# A nanobody against D-lactate dehydratase

The target is D-lactate dehydratase from Agaricomycetes, possibly a single domain of it: MFPRALIFIANGTEEMEFTITYDTLVRAGISCTSAFVPDKEGGPSQTSEGEGYVATCSRGVRITADTGLQSVKNDQYQDYDVVVVPGGAKGRNYLN

The starting binder is a nanobody (VHH): EVQLVESGGGVVQPGGSLRLSCAASGSILSNDIMAWYRQAPGKQRELVALITGGDKASSADSVKGRFTISRVNAKDTVYLQMNSLRPEDTALYYCYMIRLRGGIITEYWGQGTLVTVSS

Folding the sequences together gives this model.
Amino acid sequence: MFPRALIFIANGTEEMEFTITYDTLVRAGISCTSAFVPDKEGGPSQTSEGEGYVATCSRGVRITADTGLQSVKNDQYQDYDVVVVPGGAKGRNYLN
Amino acid sequence: EVQLVESGGGVVQPGGSLRLSCAASGSILSNDIMAWYRQAPGKQRELVALITGGDKASSADSVKGRFTISRVNAKDTVYLQMNSLRPEDTALYYCYMIRLRGGIITEYWGQGTLVTVSS
């Protein structure tokens, strides 16, 4: 069984840190899933059912995550060996 | 910067055992991801075993049940216990570390230690 990583992304995430982390883990043989964390109390991302998990990163790059935070919470985080929070103004606070 | 130094490789008969060690020149931080890779002649380097900062270990299907990764924080050392060795396990074995720190991800590779399984 290959290791699995969960990488969070949100509006304001440092896109270079997110992208380099995702790429490094994938090249190392670690399966990565990115999860969009919506702004706190700012309402949901586009829709949890759609492909609207789009983060506008700190320098304006728009990145579509694989899934949303609620989906990961519903699975209780149980299937991940590594959890990563990339840098950015909102990244440090959206896991609490 | 971190340097990784492997030891414990050698020649062993099929069915035998070896224990590889990887010493980190700096400290191994609790959230570092440590792994062993191997590369056989003519093949791509492949993940063998990985241990996370939470001490969750996993192994590739090809070595499941035979190889076990472990770490001893007090010694800044990672081990690979290899049991029931087969000729197909002959390879150069590399210690590998991923450090996630301050929003930066860094990879470190050792130089490798040769394991030869032959009669």

Residues are numbered sequentially along each chain, not by an antibody scheme. Every structure and every effect on binding described here comes from a computational prediction of the interface, and none has been measured.

The site has two main parts. A target helix presents I20, T21, T24 and L25, flanked by the charged E17 and R27. Nearby, a strand presents V82 and V84, with P3, I30 and the acidic D81 in neighboring loops. At the start, the binder's CDR3 covers the helix with I98, I105 and E107 and reaches the strand with L100. I33 of CDR1 rests on target V82, while L50 and T52 of CDR2 meet the loops.

## CDR3 across the strand and helix

Trial 1 makes the edit L100I in CDR3, where the leucine lies against target V84. The variant outperforms the starting design in silico and becomes the running best. Isoleucine touches the same valine, so the contacts do not explain the gain, though a side chain branched nearer the backbone may fit more snugly.

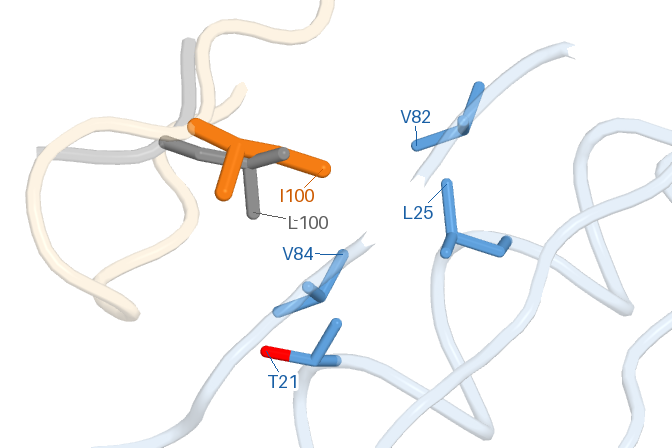
L100I, with the old side chain in gray, the new one in orange, and target T21, L25, V82 and V84 in blue. Throughout, dashed lines are the polar contacts of just the one model drawn; the text follows the consensus of the predictions, so the two can differ.

Trial 2 is I104E+E107D. Binder I104 rests against target E17, and binder E107 touches T24 and forms a salt bridge with R27. Predicted binding is weaker, and both edits are dropped. E104 puts a negative charge beside E17, while the shorter D107 loses the salt bridge and only grazes T24. Either repulsion or lost reach could be responsible.

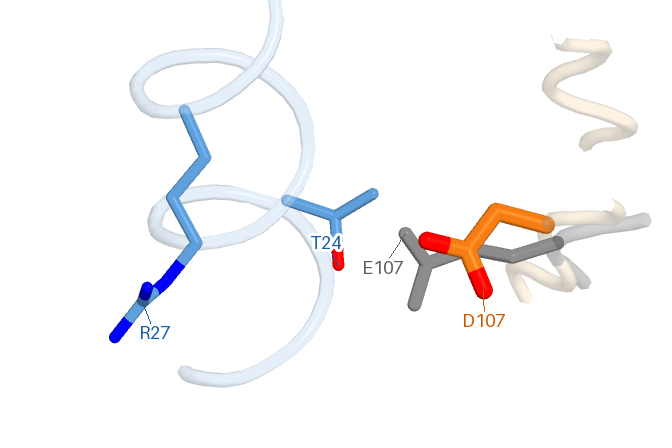
E107D beside target T24 and R27.

In trial 3, A57G+I105V, the CDR2 alanine has no lasting contact with the target, whereas I105 spans I20, T21, T24 and L25 on the helix. Predicted binding is about the same, so the running best stands. Valine keeps T21 and T24, and elsewhere binder K56 stops packing against target D81. Full coverage of the helix seems dispensable, although the two edits could offset each other.

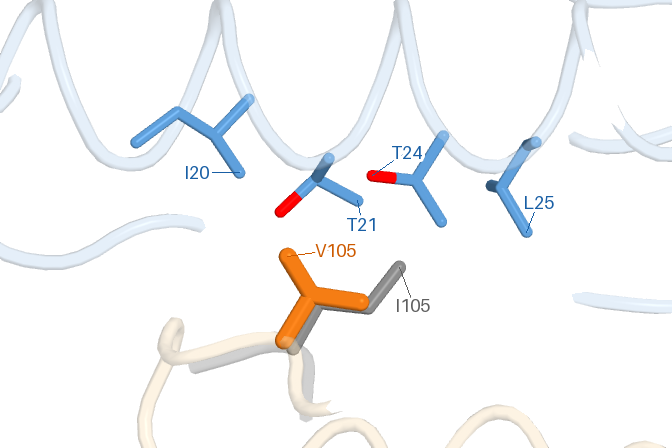
I105V against target I20, T21, T24 and L25.

## The loops around the strand

Trial 4 combines K56M+G103D. K56 in CDR2 forms a salt bridge with target D81, and G103 in CDR3 brushes target E17, T21 and the loop from V85 to G87. The pair underperforms by a wide margin in silico and is discarded. The binder cannot be placed reliably, so its new contacts are unknown. Removing a positive charge and adding a negative one, each near a target acid, could both do harm.

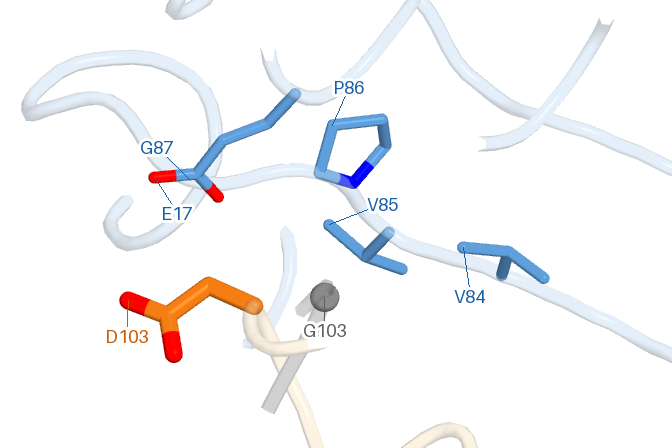
G103D, laid onto the earlier design's pose, near target E17 and V84 to G87.

Trial 5, L50M, changes a CDR2 leucine that sits against target P3 and I30. Predicted binding is stronger, and M50 joins I100 in the running best. Methionine has the same partners; its flexible, unbranched chain may settle more easily against these nonpolar residues.

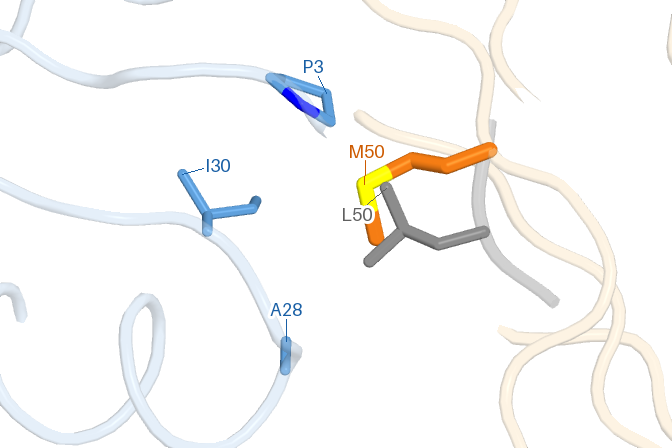
L50M with target P3, A28 and I30.

## The helix face and the tip of CDR3

Trial 6 introduces I105R at the isoleucine covering target I20, T21, T24 and L25. Modelled binding is far weaker, and isoleucine stays. No dependable arrangement of the complex emerges. A long, charged side chain is probably hard to accommodate on this largely nonpolar patch, where burial would cost it its surrounding water.

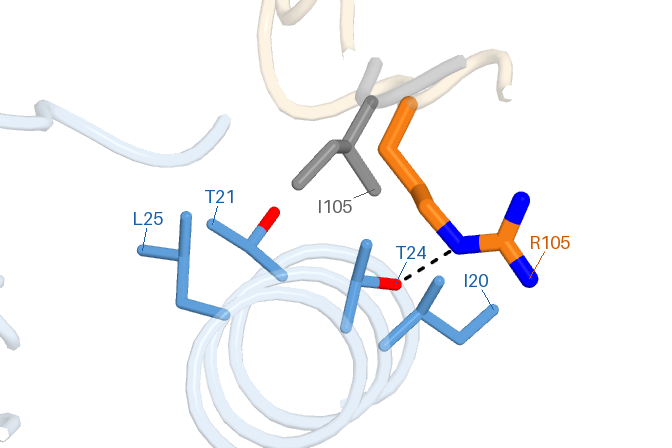
I105R with target I20, T21, T24 and L25.

Trial 7, G103F, replaces the glycine that skims target E17, T21 and V85 to G87. It underperforms in silico and is not kept. The ring reaches target I7, T13, E17, F18, V84 and P86, and its backbone hydrogen-bonds to T21, while binder I104 loses E17. More contact need not mean a better fit: the loop may depend on glycine's small size or backbone freedom.

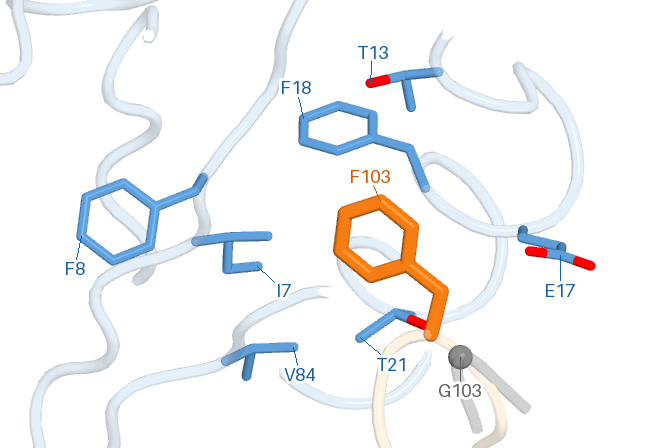
G103F among target I7, T13, E17, F18, T21 and V84.

With I105F, trial 8 puts an aromatic ring in place of the isoleucine on the helix face. The variant falls far below the running best in silico and is set aside. Its placement on the target is uncertain. Since phenylalanine is nonpolar, hydrophobicity alone appears insufficient here, and bulk may be the problem it shares with arginine.

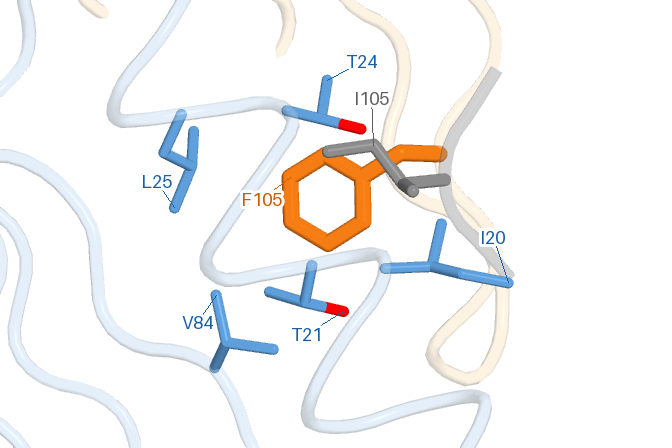
I105F with target I20, T21, T24, L25 and V84.

## Along the strand and beyond it

Trial 9 is T52Q, at a CDR2 threonine that touches target P3 and V82 in the running best. Predicted binding is much weaker, so threonine remains. Glutamine keeps V82 and hydrogen-bonds to the backbone of target V83, and binder L47, K56 and S58 gain contacts. However, the K56 salt bridge to D81 breaks, binder I33 leaves target I30, and binder I98 leaves L25. The longer side chain seems to win its hydrogen bond at the expense of more valuable interactions.

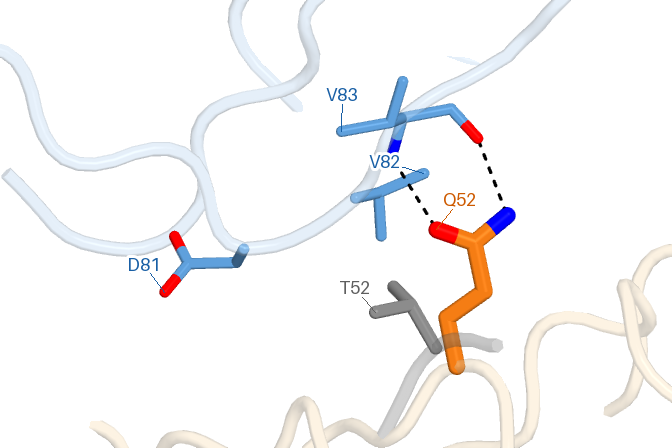
T52Q near target D81, V82 and V83, with the old binder laid onto the new pose.

Trial 10, G103K, alters the glycine lying lightly against target E17, T21 and the loop after the strand. The result is weaker predicted binding, and glycine is retained. Lysine lies against E17 without forming a salt bridge, while binder I100 loses V84 and I104 loses E17. Even a complementary charge appears to unsettle the neighbors, again suggesting that the loop needs glycine.

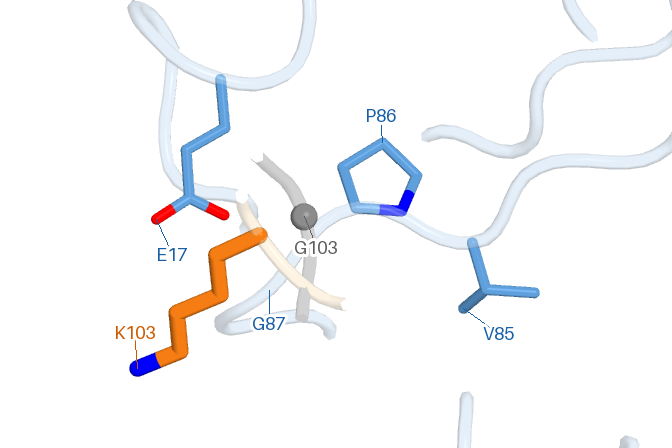
G103K beside target E17, V85, P86 and G87.

## The helix from E17 to L25

Trial 11, I104D+I105Y, changes adjacent isoleucines, the first on target E17 and the second on I20, T21, T24 and L25. It underperforms heavily in silico, and neither edit is carried forward. The binder adopts a different pose, with Y105 against target F8, V37, V85 and G91, and D104 just reaching V37 and K90. An acid near E17, a large ring on the helix, or both may disfavor the original arrangement.

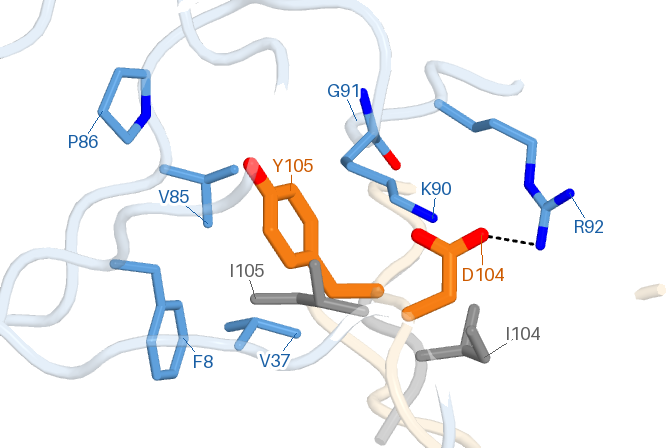
I104D+I105Y near target F8, V37, V85, K90 and G91, with the old binder laid onto the new pose.

Trial 12 makes the single edit I105T at the same helix-covering isoleucine. This variant outperforms the running best in silico and replaces it. Threonine lies against target T21 and T24 and hydrogen-bonds to T21. Binder I98 gains T24 and binder A60 gains F2, while I104 lets go of E17. Threonine is about the size of valine, so the likely advantage is a hydroxyl that finds a partner without adding bulk.

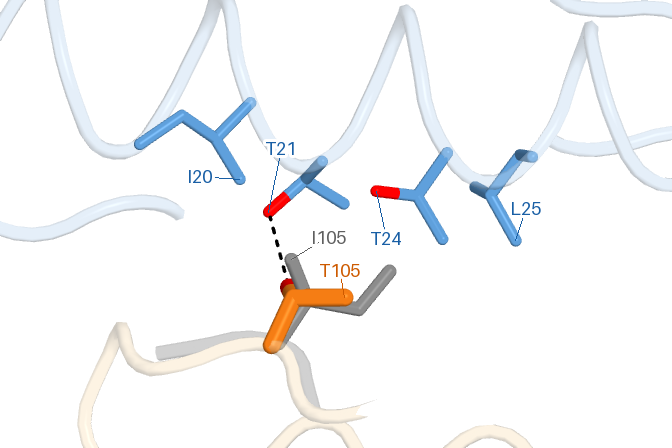
I105T against target I20, T21, T24 and L25.

## The turn after the helix

Trial 13 is I33V+M50P. At this stage I33 of CDR1 touches target I30 and V82, and M50 of CDR2 touches F2, P3, A28 and I30. Predicted binding is stronger, and both edits enter the running best.

The pose shifts, leaving V33 on target I30 and P50 on G29 and I30. Binder N31 now meets V82 and hydrogen-bonds to the backbone of V83, and framework L47 moves from target F2 to A28. Binder A60 also leaves F2, and binder Y37 loses its hydrogen bond to the backbone of A28. Smaller side chains may let the binder reseat itself against the turn and strand, but neither edit can be credited alone.

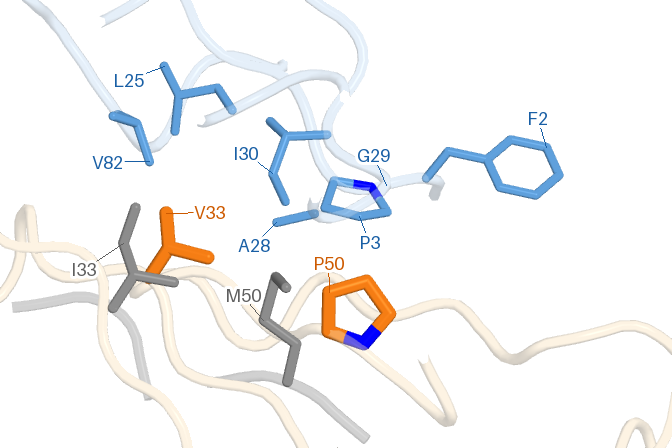
I33V+M50P with target F2, P3, A28, G29, I30 and V82.

## The helix around T24

Trial 14, I98T, changes a CDR3 isoleucine that presses on target T24 and L25. Computed binding weakens sharply, and the edit is rejected. Threonine makes only glancing contact with either residue, and a new salt bridge from binder K56 to target D79 does not compensate. The substitution that helps at position 105 thus hurts here, probably because position 98 needs nonpolar reach and offers the hydroxyl no partner on the target.

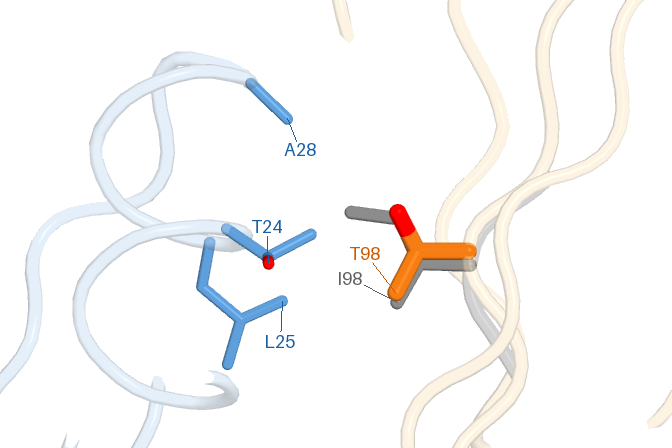
I98T beside target T24, L25 and A28.

In trial 15, Y96F+T105Q, binder Y96 has only faint contact with target T24 and A28, while T105 touches T24 and hydrogen-bonds to T21. The pair underperforms in silico, leaving the running best unchanged. F96 grazes A28, and Q105 covers I20, T21 and T24 without threonine's hydrogen bond. The backbone of binder G103 bonds to T21 instead, and K56 pairs with target D79. Losing the compact threonine is a plausible cause, though Y96F may contribute.

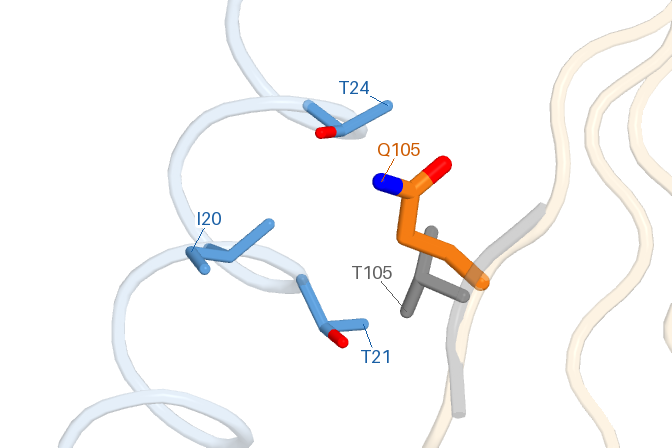
T105Q against target I20, T21 and T24.

Trial 16 is E107T, at a glutamate that now touches target T24 but no longer bridges to R27. Predicted binding is essentially unchanged, and glutamate is kept. Threonine scarcely reaches T24, and binder I104 regains E17. In this pose, position 107 appears to contribute little.

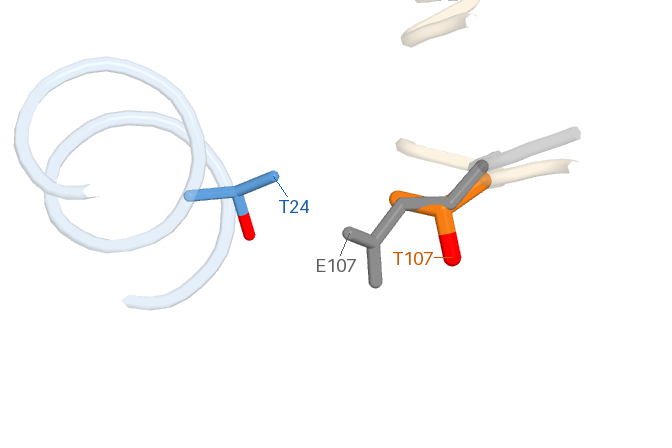
E107T beside target T24.

## The interface as a whole

The overall best is the design from trial 13, which carries I33V+L50P+L100I+I105T and far outperforms the starting nanobody in silico. Its interface is predicted with confidence.

Its sequence is: EVQLVESGGGVVQPGGSLRLSCAASGSILSNDVMAWYRQAPGKQRELVAPITGGDKASSADSVKGRFTISRVNAKDTVYLQMNSLRPEDTALYYCYMIRIRGGITTEYWGQGTLVTVSS

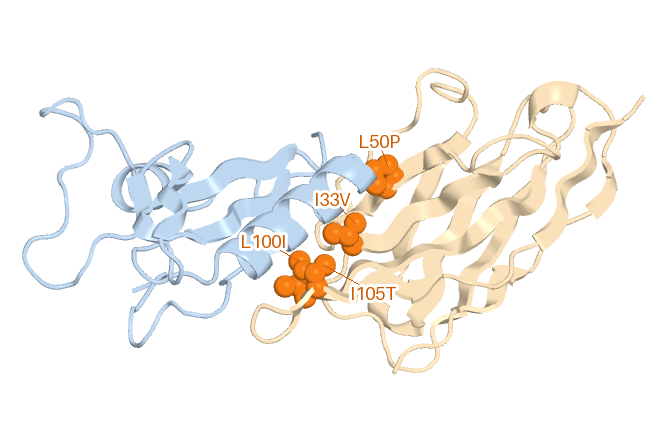
The whole final complex, with the target in pale blue, the binder in pale orange and the side chains that differ from the start as orange spheres.

On the target's helix and strand, the predictions favor branched nonpolar side chains at binder positions 98 and 100, with isoleucines covering T21, T24, L25 and V84. Position 105 does best with a compact side chain branched near the backbone, especially a threonine that can hydrogen-bond to T21. Around target I30, they favor valine at 33 and proline at 50, tested only as a pair, in a pose that lets binder N31 bond to the strand's backbone. At the acidic D81, they favor keeping the short T52 and the positive K56, although the lysine is never edited alone.

The predictions argue against long or aromatic side chains at 105, a small polar one at 98, glutamine at 52 and replacing the glycine at 103. Acids near target E17 also look unfavorable, on the evidence of paired edits, while position 107 seems more tolerant. Overall, they favor compact side chains that preserve their neighbors' contacts over larger ones that add contacts of their own.